# Substitutions in a minibinder against a 2'-5' RNA ligase

The target was the 2'-5' RNA ligase from Tersicoccus.

Target sequence: MAAPAAGSLGVVITVPGPLAAQLHQWRASFGEPASGLVPPHVTILTHGLAGDDDPAMTAVAAVATRVEPFTVVLRGAGSFLPRSPVVYLRLTAGARECVELHEGILAAGIGSAAVFPYHPHVTLAQGVDQQALDEALIRFAGFAATFPARALGVFRAGETAWEQVGEVPLGG

Starting binder: MSISIEEVPFEEIAEELKRFIIEPPDDSKGYLVEFKGLKIPVVKYDNDYLNVATSELSDEEFNELAKLLIEKLLK

Predicted complex (target, then binder):
């Protein structure tokens, strides 16, 4: 997730700590600035300045109860080029559940539809030159990891970092 | 459908995963997993996630394996 305007709300699947640490170091090695980074994650939805905290959290919680905990598989790398200079890890399992969460939260009136179709992913490299994007894509073509998604993380963008303001369990 | 899982020293499998590991965690554990006639190296990091080293499975087969591994190795 890029550094959006302060006050924005992000609903995500967080990547587990040890995997997040490894991905953070790879992003730095590709040349991405280390400071101010959002932790590795799958974005479900970004909502602009959310003045009303309780309605947004209530809606997210209601949608989350309708989706059971699920398996995430990150396997291989993809690229949003030429439209965006981003290399990402592909979700080969869990993408459908992410779409269901995304659409359910939008239907509850939280956030707004983006210009491009929603495509769940974990960013591996962005804000780096083409040689680094190519290296990331090639190196991670054979990457495979899996973890259980059990909750949605809810973050608010501060001026220098994202701060977690909630965690919402999946399932009912 | 069925798998067998054998814990092995981490160093016996680290070679296949080295290109994805910059600083290995202290508590990583290695496994050799037999699934569909393949011996598949797996590393567990804490109780949080698994790296799996194979290019020979389809996405559907890999997803089947992933569910079994989470059930047996992660709580």
């Amino acid at each position: 997730m890029a550094a959006p305007a302060a006050g924005s709300l992000g609903v995500v699947i967080t990547v587990p700590g040890p995997l997040a640490a490894q991905l953070h170091q790879w992003r730095a090695s590709f040349g991405e600035p280390a400071s101010g980074l959002v932790p590795p994650h799958v974005t479900i939805l970004t909502h602009g300045l959310a003045g009303d905290d309780d309605p947004a959290m209530t809606a997210v919680a209601a949608v989350a109860t309708r989706v059971e905990p699920f398996t995430v598989v990150l396997r291989g790398a993809g690229s949003f080029l030429p439209r965006s200079p981003v290399v990402y890890l592909r979700l080969t399992a869990g993408a459908r559940e992410c779409v269901e969460l995304h659409e359910g939260i939008l239907a509850a009136g939280i956030g707004s539809a983006a210009v491009f179709p929603y495509h769940p992913h974990v960013t591996l490299a962005q804000g780096v030159d083409q040689q680094a994007l190519d290296e990331a894509l090639i190196r991670f073509a054979g990457f495979a990891a899996t973890f259980p998604a059990r909750a949605l993380g809810v973050f608010r963008a501060g001026e220098t970092a994202w701060e977690q303001v909630g965690e919402v369990p999946l399932g009912g | 459908m069925s798998i067998s899982i054998e814990e092995v020293p981490f160093e016996e499998i680290a070679e296949e995963l080295k290109r994805f590991i910059i600083e290995p965690p202290d508590d990583s554990k290695g496994y050799l997993v037999e699934f569909k006639g393949l011996k598949i190296p797996v590393v567990k990091y804490d109780n949080d996630y698994l790296n799996v080293a194979t290019s020979e499975l389809s996405d559907e087969e890999f997803n089947e394996l992933a569910k079994l591994l989470i059930e047996k190795l992660l709580k």

All structures and binding changes described here were computed, and none was measured.

## The helix 1 region and the strand edge

The first variant, E23T, was predicted to bind more strongly than the starting design. Binder Glu23, in the loop after helix 1, had made a backbone hydrogen bond to target Gln22. Threonine kept it and added backbone and side-chain bonds to target Gln25, suggesting that a short hydroxyl side chain suited this polar helix surface. The variant became the template, the best design so far and the base for further substitutions.

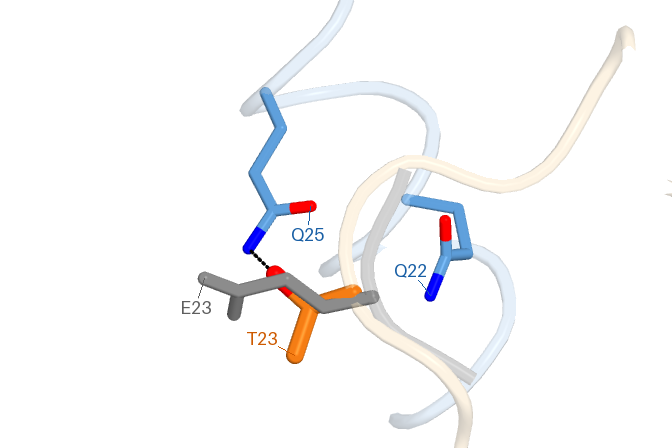
E23T beside target Gln22 and Gln25, with the old side chain gray, the new one orange and target residues blue. These views use one predicted model apiece and draw its polar contacts as dashes; the text counts only contacts that most of the models share.

With Y49F, N51Q and F62P made together, recognition was expected to continue essentially unaltered. On binder strand 4, Phe49 kept the tyrosine's contacts with target Pro16, Pro18, Leu19 and Ala145, while Gln51 lost the hydrogen bond to target Ala144. In binder helix 2, Pro62 retained only target Arg75. New contacts from binder Thr54 to target Arg75 and Ala144 may have compensated. The template was kept.

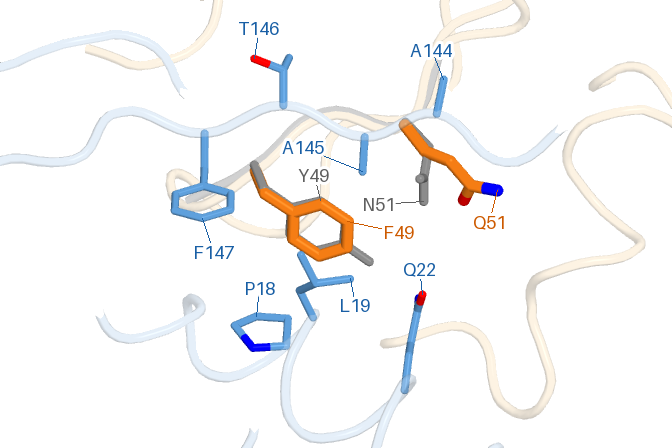
Y49F and N51Q near target Pro18, Leu19, Gln22 and Ala144 through Phe147.

Carrying D46P, the binder was predicted to bind far worse than the template. Its loop residue Asp46 had rested against target Pro18, whereas proline found no lasting partner. Binder Phe20 also lost target Trp26 and Phe140, so the rigid proline may have bent the loop and shifted the docking.

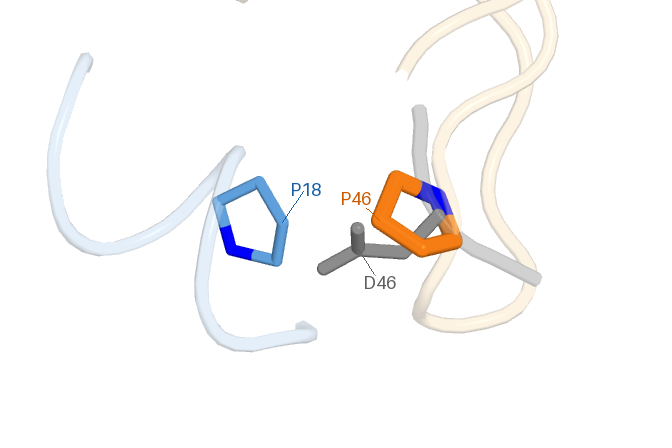
D46P beside target Pro18.

The modelled grip of the F20Y, I21V and F62K variant loosened sharply. In the template, Phe20 of helix 1 had lain against target Arg139, Phe140, Gly142 and Phe143, Ile21 had grazed target Gln22 and Trp26, and Phe62 had covered target Val73, Arg75 and Ala144. The variant could not be placed reliably. Lysine near target Arg75 might have been repelled, but no substitution could be singled out.

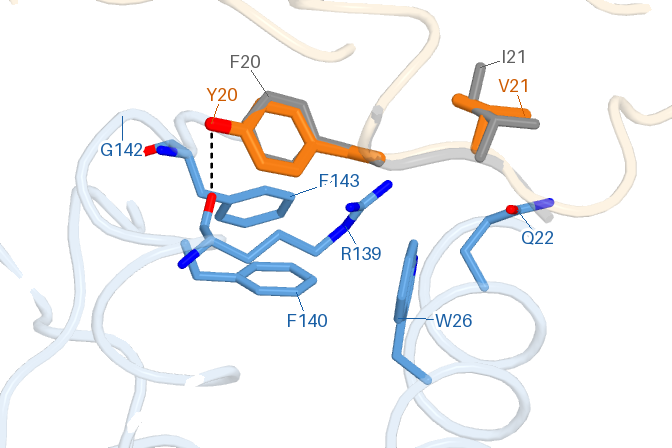
F20Y and I21V with target Gln22, Trp26, Arg139, Phe140, Gly142 and Phe143.

When evaluated, L50F was predicted to bind about as strongly as the template and was not retained. Both residues at this strand 4 position paired backbones with target Thr146 and leaned against it, so the ring apparently offered little extra.

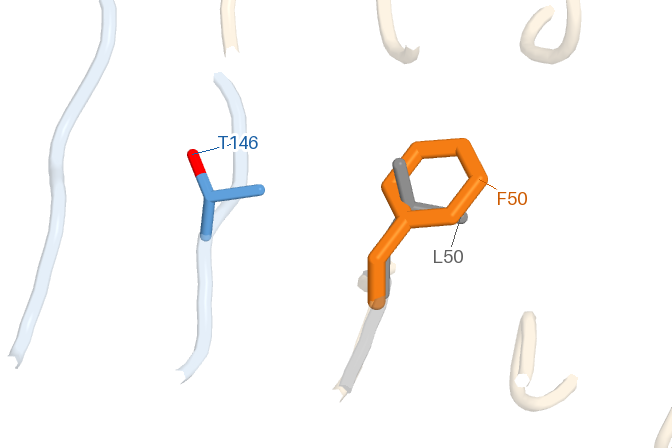
L50F beside target Thr146.

With F20K, recognition was expected to deteriorate. Lysine lost the backbone hydrogen bond to target Trp26 and all the ring's packing around target Phe140 and Phe143. A flexible positive side chain probably suited this aromatic patch poorly, especially beside target Arg139.

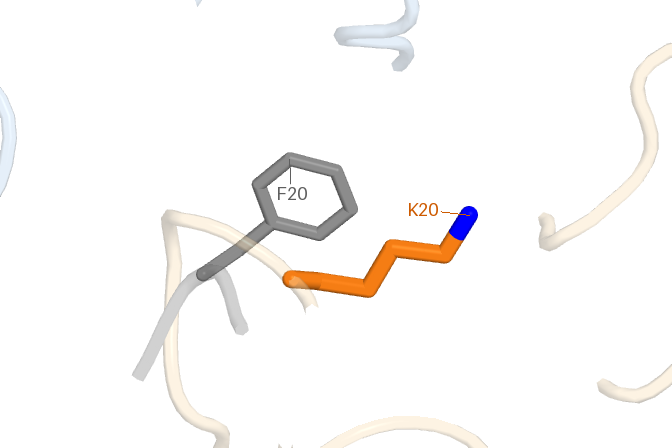
F20K, with the old binder superimposed on the new pose and no target residue near enough to draw.

Carrying I22V, the binder was predicted to bind much like the template, which stayed in place. Its loop residue Ile22 had made a backbone hydrogen bond to target Gln22 and touched target Gln25 and Trp26. The shorter valine only brushed Gln22, although new contacts from binder Tyr49 to target Gln22 and Phe147 may have offset the loss.

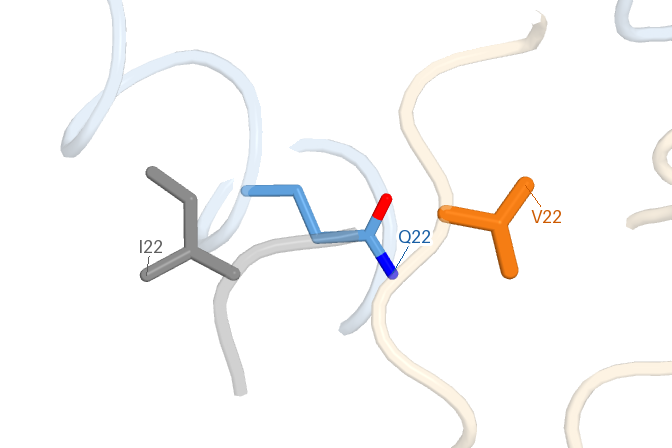
I22V near target Gln22, with the old binder overlaid on the new pose.

The computed grip of the L50I variant tightened. Isoleucine kept the backbone pairing with target Thr146, though not leucine's packing in this model. Elsewhere, binder Thr54, Ser55 and Leu74 gained contacts with target Gly142, Arg75 and Pro148, respectively. Beta-branched residues favor extended backbones, so isoleucine may have steadied the paired strand. This variant became the template.

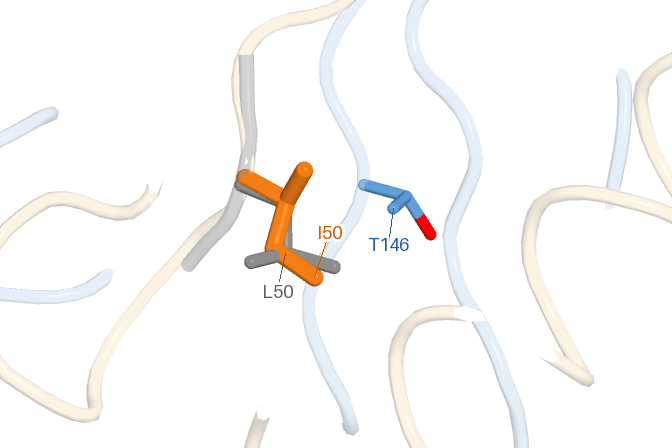
L50I beside target Thr146.

Evaluated together, F20L, V52P and L57F gave much weaker predicted binding. Binder Leu20 lost target Trp26, Phe140 and Phe143, while loop residue Phe57 kept the backbone bond to target Arg75. In strand 4, Pro52 lost the pairing with target Ala144. Proline lacks an amide hydrogen and often disrupts strands, but its share of the damage was not isolated.

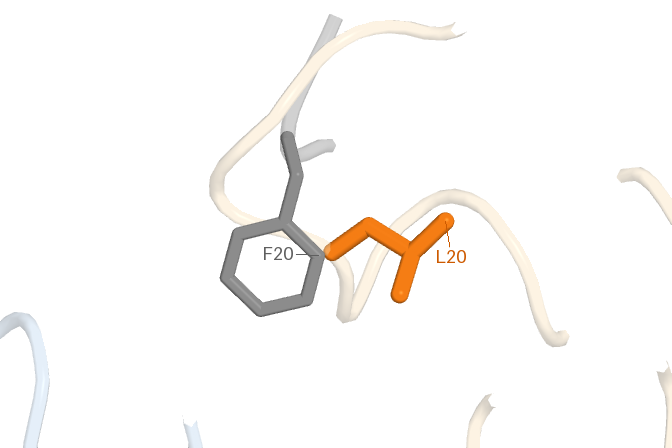
F20L, with the old binder laid over the new pose and no target residue within drawing range.

With F20H, V52I and S55D, recognition was expected to improve. Binder His20 touched target Gly142 in place of the aromatic patch, and binder Ile21 moved onto target Trp26 and Phe140. Binder Ile52 and loop residue Asp55 lost their predecessors' backbone bonds to target Ala144 and Arg75, respectively. The nonpolar cover from Ile21 may have helped, but the contacts did not clearly explain the gain. All three substitutions entered the template.

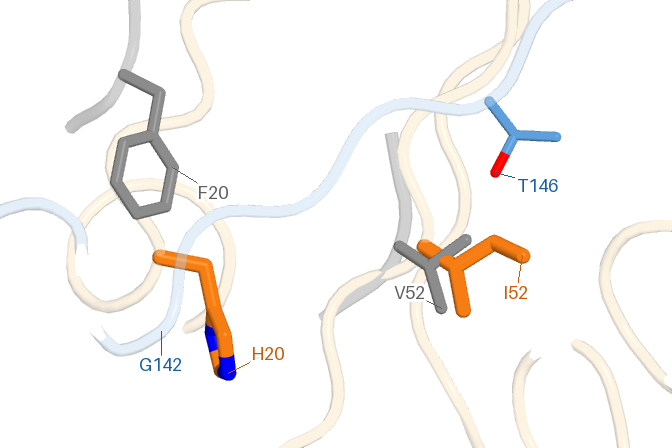
F20H and V52I near target Gly142 and Thr146, with the old binder superimposed on the new pose.

## Strand 4 and the surrounding loops

Carrying Y49F, I50F and N51T, the binder was predicted to bind far worse than this template. Its Phe49 kept target Pro16, Leu19 and Phe147 and added Pro18, and its Phe50 stayed paired with target Thr146. Binder Thr51 lost the hydrogen bond to the backbone of target Ala144. That bond had disappeared in an earlier variant without a net penalty, so its loss was an incomplete explanation.

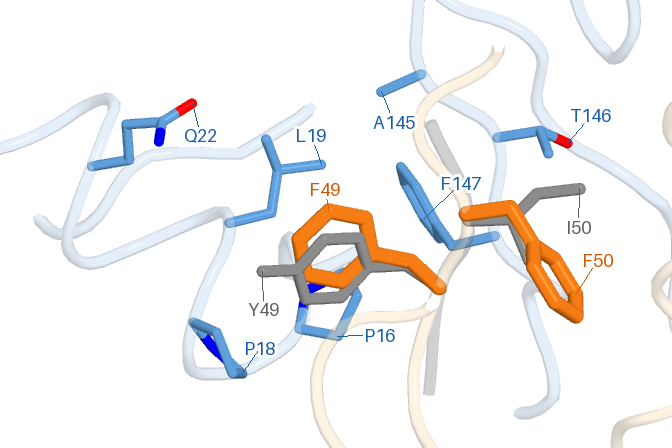
Y49F and I50F among target Pro16, Pro18, Leu19, Gln22 and Ala145 through Phe147.

The modelled grip of the I21V, L57G and N63K variant neither tightened nor loosened appreciably. Binder Val21 still covered target Trp26 and Phe140 and also met Arg139. Binder Gly57 kept the backbone bond to target Arg75, which required no side chain. In helix 2, Lys63 lost the hydrogen bonds to target Thr92, perhaps balanced by new backbone bonds elsewhere to target Ala144 and Arg75. None was carried forward.

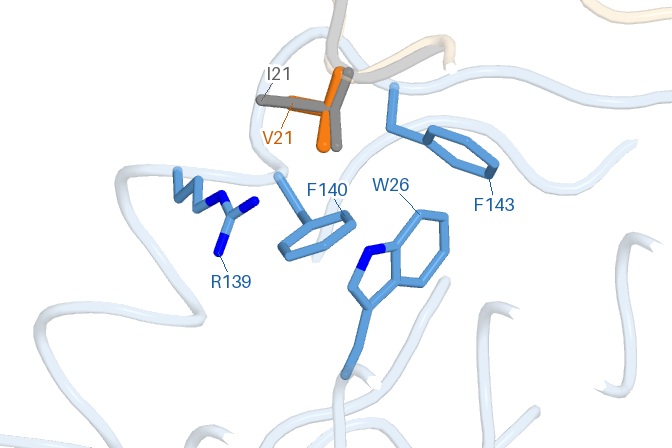
I21V beside target Trp26, Arg139, Phe140 and Phe143.

On evaluation, Y49W was predicted to bind more weakly. Tryptophan kept target Pro16, Leu19 and Phe147 and added Ala145, but binder Pro25 and Tyr45 both lost target Pro18. The larger ring may have pushed its neighbors away from this nonpolar patch.

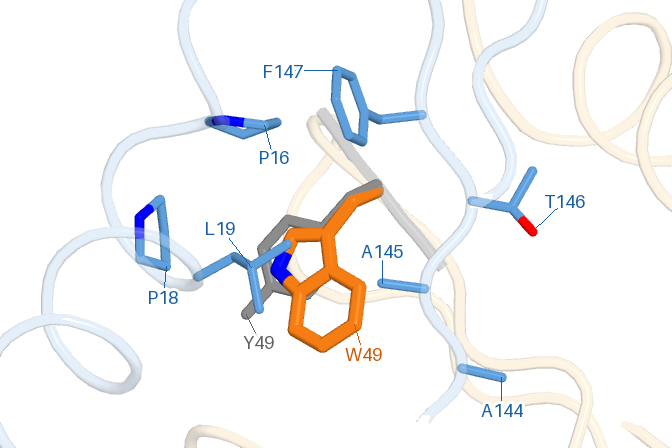
Y49W among target Pro16, Pro18, Leu19 and Ala144 through Phe147.

With I50Y, recognition was expected to deteriorate greatly. Tyrosine preserved both pairing and packing with target Thr146, yet binder His20, Thr54 and Asn63 lost contacts with target Gly142, Arg75 and Thr92, respectively. The direction fitted a preference for beta branching, although the local contacts did not explain so large a drop.

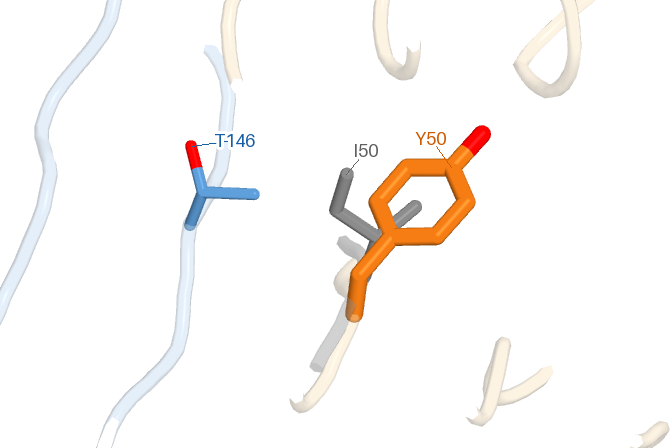
I50Y beside target Thr146.

## The C-terminal region and the adjacent strand

Carrying K75Y, the binder was predicted to bind like the template, which was kept. Its terminal Lys75 had made a backbone hydrogen bond to target Arg150, whereas tyrosine only skimmed target Pro148 and Arg150. This peripheral bond probably contributed little.

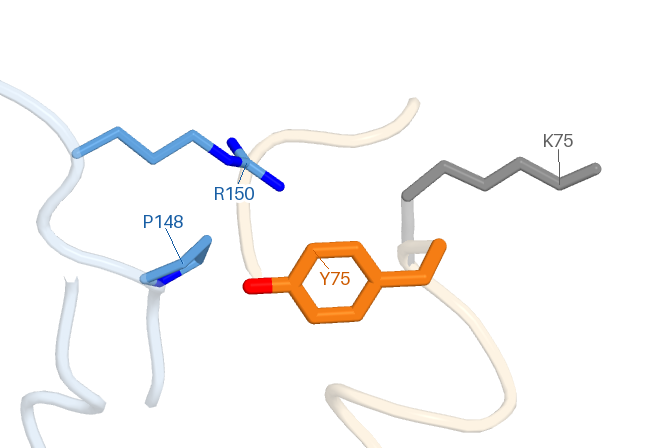
K75Y near target Pro148 and Arg150.

The computed grip of the N51Q variant stayed about level. Glutamine preserved the hydrogen bond to the backbone of target Ala144 and added contact with Ala145. Either amide seemed to serve, and the template retained Asn51.

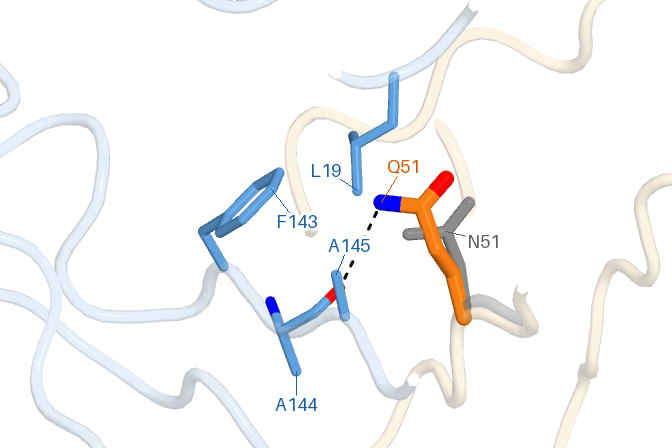
N51Q near target Leu19, Phe143, Ala144 and Ala145.

Evaluated as a set, N47E, D48E and A66L gave far weaker predicted binding. Binder Asn47 and Asp48, at the entry to strand 4, had made only glancing contacts around target Pro148, while Ala66 in helix 2 had sat against target Thr146. No dependable bound arrangement emerged for the variant. Leucine might have crowded the space that alanine filled, but the effects could not be separated.

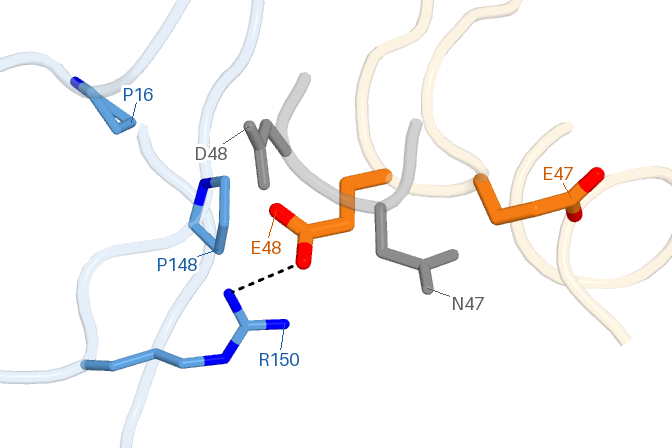
N47E and D48E with target Pro16, Pro148 and Arg150.

## The whole interface

The best design carried F20H, E23T, L50I, V52I and S55D. It was predicted to bind far better than the starting binder, with a confidently modelled interface.

Final binder: MSISIEEVPFEEIAEELKRHIITPPDDSKGYLVEFKGLKIPVVKYDNDYINIATDELSDEEFNELAKLLIEKLLK

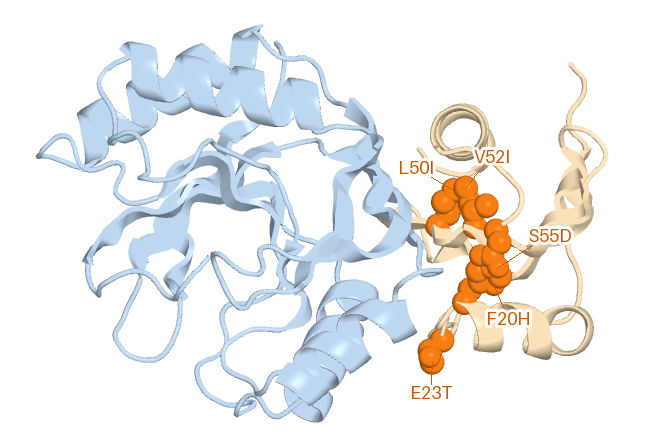
The final complex, with the target pale blue, the binder pale orange and side chains that differ from the start as orange spheres.

The predictions favored a binder strand paired with target Thr146, with isoleucine at binder position 50 in preference to leucine or an aromatic residue. Beside it, they favored a single aromatic ring at 49 against target Pro16, Leu19 and Phe147, and accepted either amide at 51 for bonding to target Ala144. Around helix 1, they favored threonine at 23 near target Gln22, and nonpolar cover for the patch around target Trp26 and Phe140, supplied by binder Phe20 or, alongside His20, by Ile21.

Binder helix 2 supplied salt bridges from Asp59 to target Arg75 and Arg90, plus nonpolar contacts from Phe62, Ala66 and Ile70, although none of these positions was tested alone. The predictions argued against lysine at binder position 20, proline at 46, tryptophan at 49 and tyrosine at 50. Proline at 52, lysine at 62 and leucine at 66 were suspect too, but appeared only in combination with other substitutions.